# Side-chain changes in a minibinder directed at a GCN5-related N-acetyltransferase

The starting design is an 82-residue helical minibinder set against a GCN5-related N-acetyltransferase from Plesiocystis pacifica.

Target sequence: MVAMAMAKVTTRPAGDADVDAAVEVLRRSITELCVADHQNDPETLAEWLANKTPEQFRRWLAKPGLRTLVAEREGRVCGVGMLSADGVLHLCYVHPDHLRRGVGRALLVALENHARGLGLERVTLDATTTAVKFYEAFNYRCAGASKRGFGVTACRAYAKALERRHRR

Starting design: SAAEAEAERFLDRLAAGTPDADTAGELFRRLFRYFYRAARRGEVDERFRELLERYRELVERYQDLFPGDEFPGADAEEILKQ

In silico complex, binder last:
């Protein structure tokens, strides 16, 4: 029933055909959704967006030990996530036009499952102010001070212990 | 200028290698700010372009060590468009 159906969010490894769409997700999400972090300051935005380019994204796709996923909804790339083999979540961004559709959850679940498949016992990240509540809702907890300095907020490093295998 | 001399010292430190990723990141952030601000003031002369080329080479050397949001290196061509 079309009127009752919600568009399904799927995740998959990013490929070369996804580069332009993925970079659009990154740049639009940072610009439009992370206002609490950059306050529309042109210098801060320029600095944050400087490596969000097709060339850099291709480098990430080619780098061993990085797991880069896209989320799709209605045939459109609407989310980008990236986890390194040591369990650091480097990217988790949702396109502004696709908010509150489960895209962030789908990315996070897929990347955590990948981490479990690698045998990792935890995932760590540095949370933007914008994303803190999202990560806390998924059971991430403060794990220390941010490298970006000890400004007003004491904690921006977050971590989550992954559930152990079904066997003890 | 003092800011230019400081930027050159940061380039020298990166060229010589740094002890850790946090130090490299901070130097790249300070260099980005120098180039960004100088370009916005129209201070794009031969010396600026010389330092920017060194910056481009160092970004290329370091960028693969810091994925995602951890590397504040910039596309030098994007700086020149400011």
């Amino acid at each position: 029933m079309v009127a009752m159906a919600m568009a399904k969010v799927t995740t998959r490894p990013a490929g070369d055909a996804d580069v332009d769409a993925a970079v659009e997700v990154l740049r639009r999400s940072i610009t439009e959704l992370c206002v609490a972090d950059h306050q529309n300051d042109p210098e801060t935005l320029a600095e944050w967006l400087a490596n969000k380019t097709p060339e850099q994204f291709r480098r990430w796709l080619a780098k061993p030990g990085l797991r880069t996923l896209v989320a799709e909804r209605e045939g459109r790339v609407c989310g980008v996530g990236m986890l390194s083999a040591d369990g650091v979540l480097h990217l988790c961004y949702v396109h502004p036009d696709h908010l509150r559709r489960g895209v962030g959850r789908a990315l996070l679940v897929a990347l955590e499952n990948h981490a479990r498949g690698l045998g990792l016992e935890r995932v760590t990240l540095d949370a933007t102010t914008t994303a803190v509540k999202f990560y806390e809702a998924f059971n991430y907890r403060c794990a220390g001070a941010s490298k970006r300095g000890f400004g007003v907020t004491a904690c921006r490093a977050y971590a989550k212990a992954l559930e152990r295998r079904h066997r003890r | 200028s003092a800011a230019e001399a400081e930027a050159e010292r940061f380039l020298d430190r990166l060229a010589a290698g740094t002890p850790d990723a946090d130090t490299a990141g901070e130097l790249f952030r300070r260099l980005f700010r120098y180039f960004y601000r100088a370009a916005r003031r129209g201070e794009v002369d031969e010396r600026f372009r010389e330092l920017l080329e060194r910056y481009r080479e160092l970004v290329e050397r370091y960028q693969d060590l810091f994925p995602g949001d951890e590397f504040p290196g910039a596309d030098a061509e994007e700086i020149l468009k400011q």

All structures and binding outcomes described here are computed predictions, not measurements.

Binder helix 2 lies along a target helix, resting F32 and Y36 on the surface formed by target E43, A46, E47 and A50, while binder R29, R33 and R37 pair with the glutamates. Helix 3 meets target R59 and K63. The following loop, binder P67 to F71, reaches target W48, N51 and K52 and the strand residues L66, H90 and Y93. Each design is made from, and compared with, the best so far, called the parent sequence.

1. The first design combines R29→Y, Y36→S and Q63→Y. In the parent sequence, R29 forms a salt bridge with target E47, Y36 rests on target E43 and A46, and Q63 lies against target R59. What these changes produce is much weaker predicted binding, and they are discarded. The binder cannot be placed reliably. Lost charge pairing or aromatic packing may be responsible, but the effects cannot be separated.

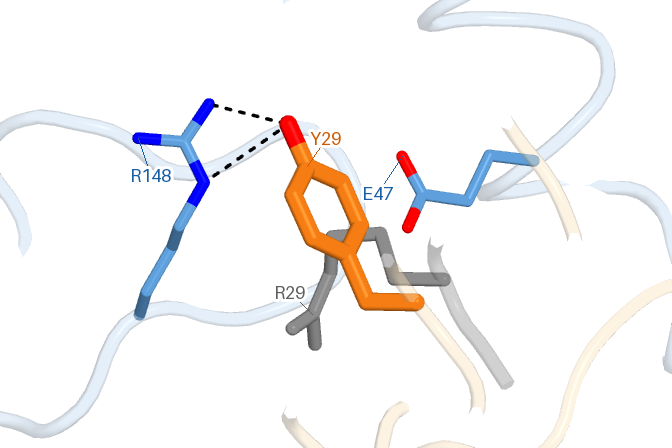
R29→Y beside target E47 and R148, with the old side chain gray, the new one orange and target residues blue. Here and below, any dashes link polar atoms that lie close in one sampled model; the discussion ignores those that don't recur across predictions.

2. Y36→Q in helix 2 accompanies D69→L in the loop. The tyrosine covers target E43 and A46; the aspartate hydrogen-bonds to target W48 and Y93 and pairs with target K52. Against the parent sequence, the predicted advantage lies heavily with the parent. No dependable complex emerges. Leucine can make none of the aspartate's polar bonds, although losing the tyrosine ring may matter as much.

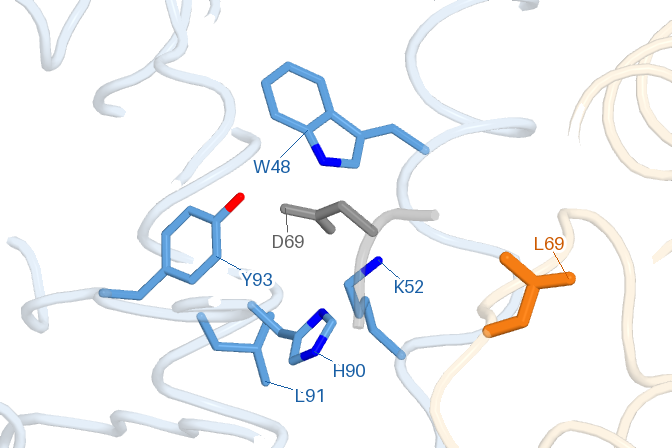
D69→L, laid onto the parent's pose, with target W48, K52, H90, L91 and Y93.

3. The loop changes E70→H and P72→D replace a glutamate that grazes target V88 and H90 and a proline that grazes target E47. Introducing them lowers predicted affinity, so neither is kept. H70 lies against target R148 and hydrogen-bonds to it, D72 scarcely reaches target N51, and binder Q63 gains a hydrogen bond to target Q56. These gains do not explain the decline; perhaps the loop misses proline's rigidity.

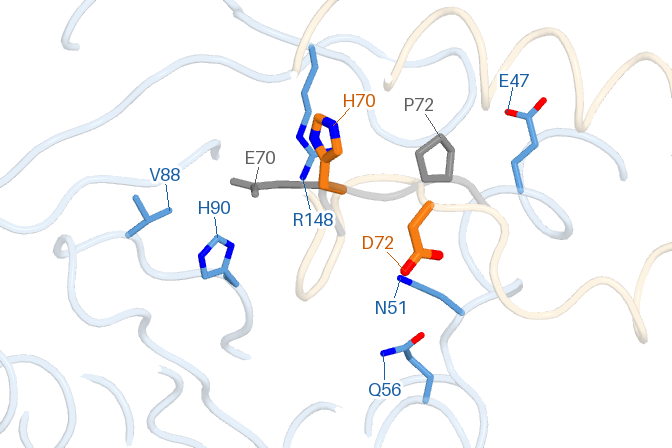
E70→H and P72→D with target E47, N51, Q56, V88, H90 and R148.

4. E60→D shortens a helix 3 residue paired with target R59, and F71→G removes the side chain of a loop residue whose backbone hydrogen-bonds to target N51. The result is tighter predicted binding, and this design becomes the parent sequence. Both interactions survive. Binder Q63 trades packing against target R59 for a hydrogen bond to target Q56, binder D75 meets target T53, and binder E78 pairs with target R27. Glycine may let the loop and helix 4 settle differently, though neither change is tested alone.

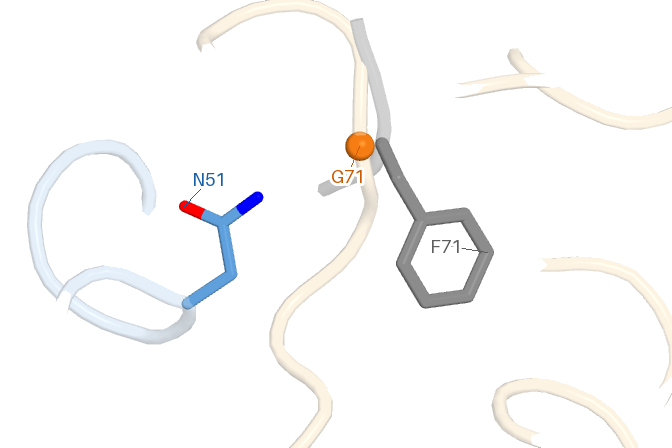
F71→G with target N51.

5. Q63→E alters the helix 3 residue bonded to target Q56, while E70→S replaces a loop carboxylate now lying near target D126. The predicted comparison is about a tie, and the parent sequence stays. E63 keeps the hydrogen bond and adds packing and a salt bridge with target R59. S70 brushes target F150, against which binder F28 and P72 now settle. The added contacts bring no evident net benefit.

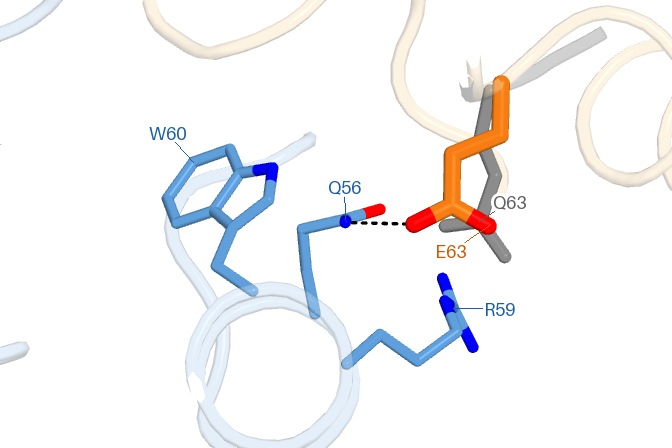
Q63→E with target Q56, R59 and W60.

6. P67→R replaces the loop proline, which sits on target L66 and H90 and makes a backbone hydrogen bond to the latter. Introducing arginine sharply lowers predicted affinity, and proline is retained. The model finds no trustworthy binding position. A long, flexible, charged side chain probably substitutes poorly for a compact ring that both restrains the loop and fits this partly nonpolar surface.

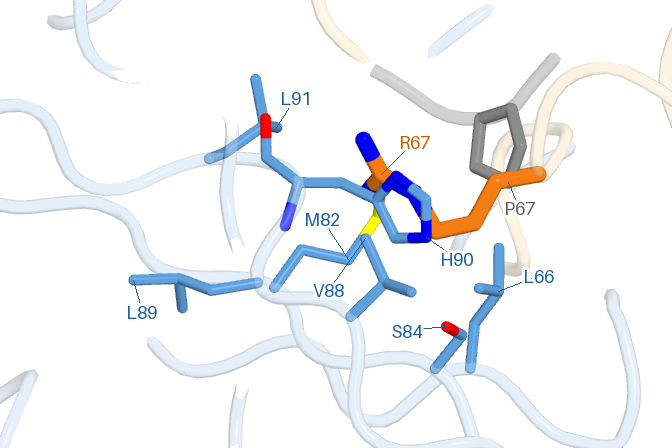
P67→R, laid onto the parent's pose, with target L66, M82, S84, V88, L89, H90 and L91.

7. This design carries F32→E, Y36→T and E70→H. The two helix 2 rings together cover target E43, A46, E47 and A50, while E70 neighbours target D126. What the combination produces is far weaker predicted binding, and it is set aside. Its placement is too uncertain to assign contacts. Removing both rings and adding a carboxylate beside the target's glutamates plausibly costs packing and creates repulsion.

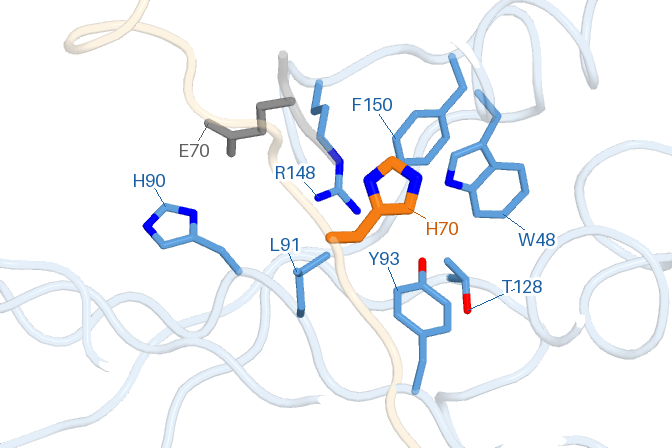
E70→H, laid onto the parent's pose, with target W48, H90, L91, Y93, T128, R148 and F150.

8. E78→F puts an aromatic ring in helix 4, where the glutamate forms a salt bridge with target R27. In predicted binding, the parent sequence wins by a wide margin. The variant has no well-defined position on the target. Phenylalanine cannot form the bridge, but its nonpolar bulk could equally disturb the seating of the helix, so the cause remains open.

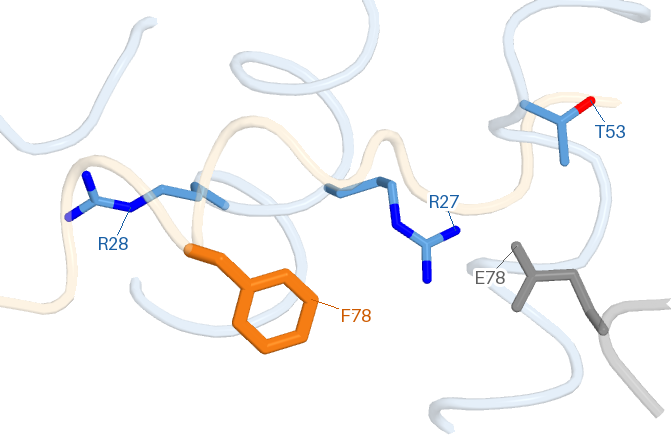
E78→F, laid onto the parent's pose, with target R27, R28 and T53.

9. E70→K reverses the charge of the loop residue near target D126. Introducing lysine raises predicted affinity, and the change enters the parent sequence. K70 lies against that aspartate and forms a salt bridge with it, apparently turning repulsion into attraction. The positive charge itself probably matters, since designs with serine or histidine here, albeit alongside other changes, show no gain.

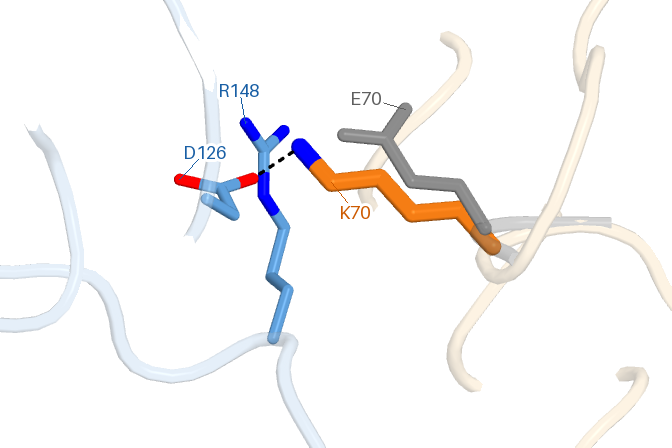
E70→K with target D126 and R148.

10. P67→Q and D69→I alter the loop where proline meets target L66 and H90 and aspartate engages target W48, K52 and Y93. Together they yield much weaker predicted binding and are dropped. No reliable arrangement is found. Isoleucine, like leucine, cannot satisfy the aspartate's polar partners, and glutamine lacks proline's restraint; either could account for the loss.

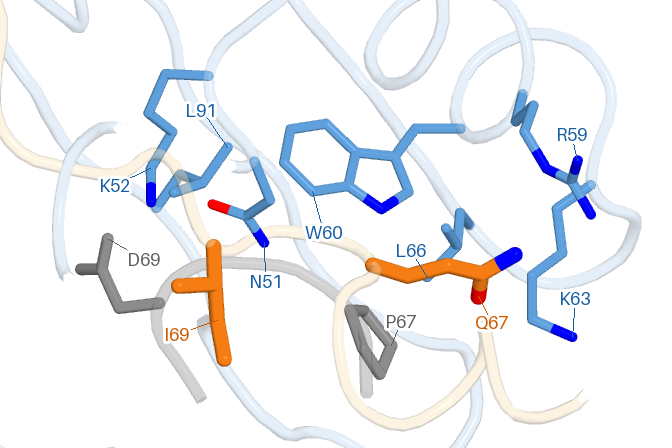
D69→I and P67→Q, laid onto the parent's pose, with target N51, K52, R59, W60, K63, L66 and L91.

11. P67→N alone substitutes a small amide for the ring resting on target L66 and H90. The predicted advantage goes strongly to the parent sequence. The variant's contacts cannot be assigned with confidence. Because a small neutral residue also fares badly, arginine's length and charge seem an incomplete explanation for design 6; proline's shape or backbone constraint probably matters.

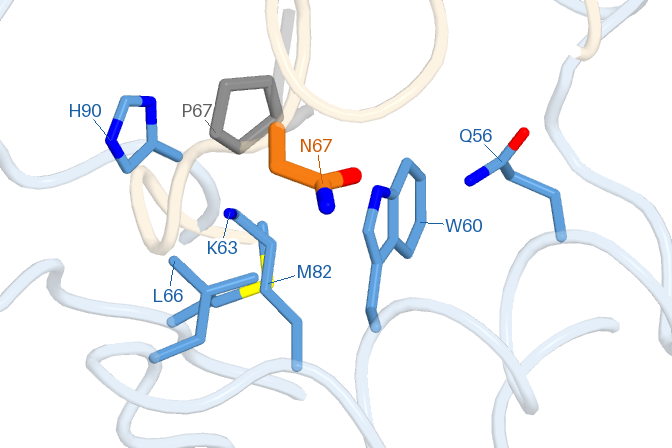
P67→N, laid onto the parent's pose, with target Q56, W60, K63, L66, M82 and H90.

12. F32→N replaces the helix 2 ring lying across target A46, E47 and A50, and D64→S shortens a helix 3 residue touching target K63. Introducing the pair greatly lowers predicted affinity, and neither is adopted. The docking is again uncertain. As in design 7, a polar residue probably covers the target's alanines poorly, although the change at binder position 32 is not isolated.

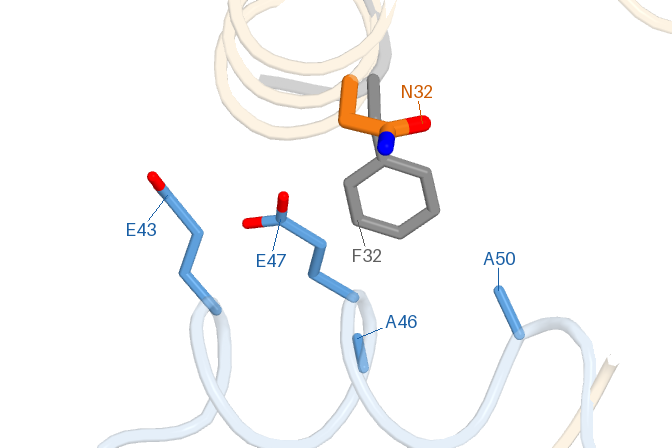
F32→N, laid onto the parent's pose, with target E43, A46, E47 and A50.

13. K70→T, G73→V and E78→Q span the loop and helix 4. K70 pairs with target D126, G73 skims target A50 and N51, and E78 pairs with target R27 while resting on target A46, L49 and A50. What results is far weaker predicted binding, leaving the parent sequence in place. All the new residues make only glancing contact. Binder Q63 gains a hydrogen bond to target R59, but binder D69 loses its packing against target W48, and binder G71 its backbone bond to target N51. Lost charge pairing and a loosened loop may both contribute.

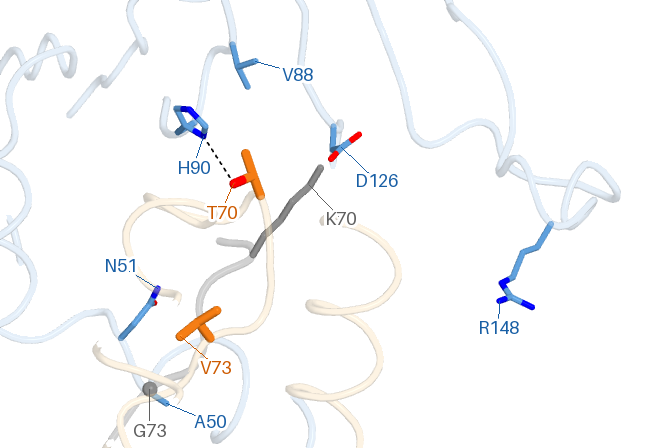
K70→T and G73→V with target A50, N51, V88, H90, D126 and R148.

14. Q63→N comes with A74→I and A76→V. Q63 hydrogen-bonds to target Q56, loop residue A74 just reaches target A50, and A76 in helix 4 has no persistent target contact. The predicted advantage goes to the variant, which becomes the parent sequence. N63 keeps the hydrogen bond and also lies against target R59, whereas I74 and V76 add no contact. Binder F32 no longer packs against target A50, and the salt bridges from binder R33 and E78 to target E47 and R27, respectively, disappear. The contacts do not clearly explain the gain, but they suggest those bridges are dispensable.

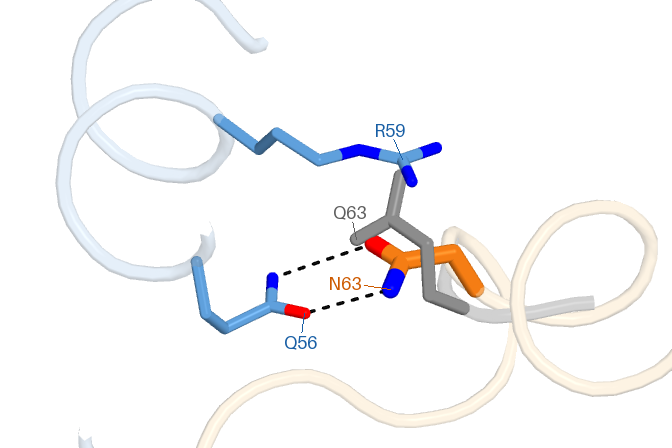
Q63→N with target Q56 and R59.

15. G25→V and F28→M in helix 2 join G68→F in the loop. G25 grazes target F150, F28 rests on it, and the G68 backbone hydrogen-bonds to target N51. Introducing these changes keeps predicted affinity about the same, and they are not carried forward. F68 preserves the backbone bond and nestles among target W60, K63, L66, M82 and H90. Binder V25, M28 and R29, however, lose touch with target F150, and helix 3 loses packing against target R59 and K63. Gains and losses may cancel.

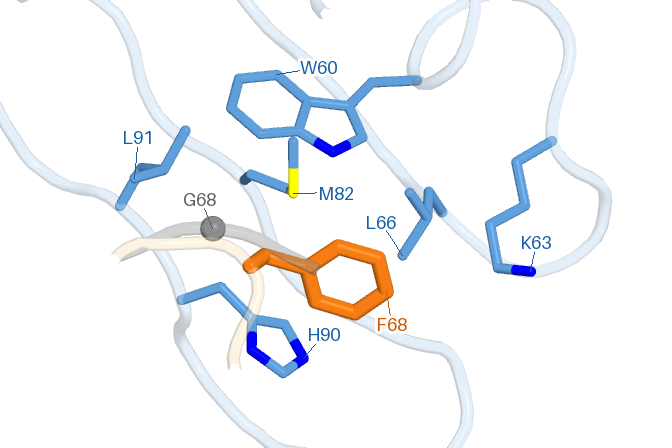
G68→F with target W60, K63, L66, M82, H90 and L91.

16. Y36→I exchanges a helix 2 tyrosine that covers target P42, E43 and A46 and hydrogen-bonds to the backbone of that glutamate. What it produces is much weaker predicted binding, so tyrosine stays. The binder shifts, I36 makes no lasting contact, and binder F32 leaves target A46 and E47. New contacts, such as binder A24 against target F150, do not compensate. Tyrosine's reach, flat ring and hydroxyl probably hold helix 2 in register.

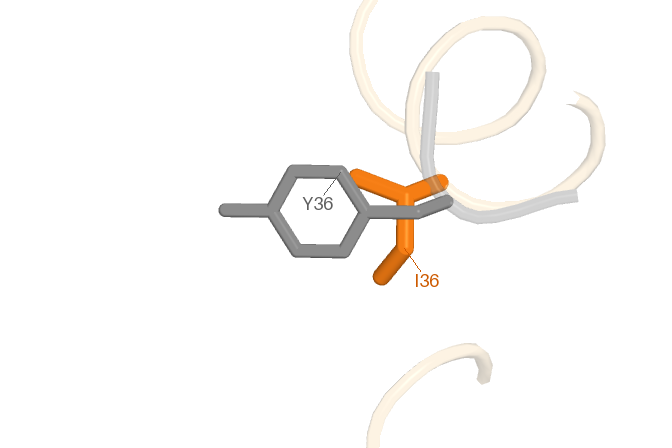
Y36→I, with the parent binder laid onto the new pose and no target residue close enough to be drawn.

17. R37→N in helix 2 is combined with the loop changes P67→A and P72→V. R37 pairs with target E43, P67 sits on target L66 and H90, and P72 on target F150. Predicted binding strongly favors the parent sequence. A67 keeps the proline's packing partners, but N37 only brushes target E43 and V72 only brushes target N51, while binder F28 leaves target F150. The lost salt bridge, reduced packing and a more flexible loop are all plausible causes.

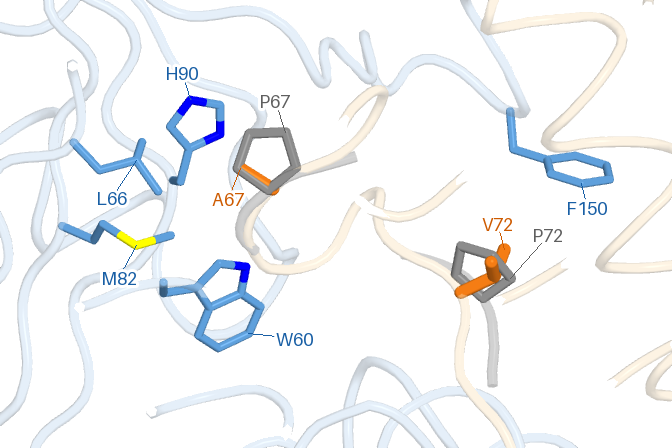
P67→A and P72→V with target W60, L66, M82, H90 and F150.

The best design overall is design 14, which carries E60→D, Q63→N, E70→K, F71→G, A74→I and A76→V. It is predicted to bind far better than the starting design, and its interface is modelled with confidence.

Final sequence: SAAEAEAERFLDRLAAGTPDADTAGELFRRLFRYFYRAARRGEVDERFRELLERYRELVDRYNDLFPGDKGPGIDVEEILKQ

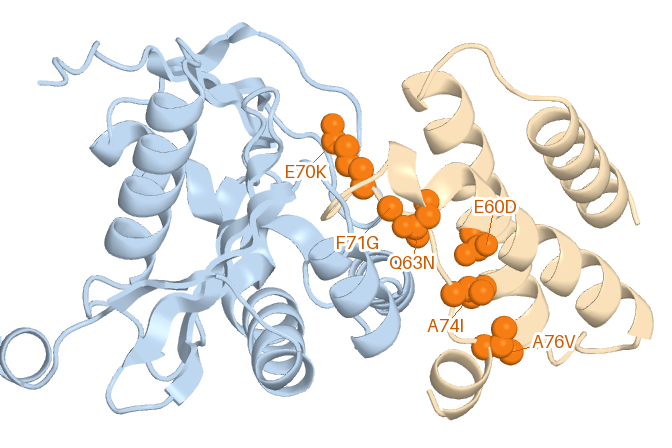
The whole final complex, with the target pale blue, the binder pale orange and side chains that differ from the start as orange spheres.

The predictions favor a binder that meets the target helix around E43 and A46 with aromatic rings flanked by positive charges: F32 and Y36, with R33 and R37. Of these, the tyrosine has the most direct support. In the binder loop they favor proline at 67 against target L66 and H90, aspartate at 69 among target W48, K52 and Y93, and lysine at 70 opposite target D126. Binder positions 68 and 71 bond to target N51 through the backbone, for which glycine suffices. Short polar residues, binder D60 and N63, suit target R59 and Q56, while the rings of binder F28 and P72 cover target F150.

The predictions disfavor replacing binder P67 or Y36 and placing phenylalanine at binder position 78. On the less direct evidence of combined changes, they also disfavor polar residues at binder position 32, aliphatic residues at 69 and loss of the proline at 72. Extra contacts alone do not reliably improve predicted binding; the clearest gain from a single change comes from matching a nearby target charge while leaving these anchors intact.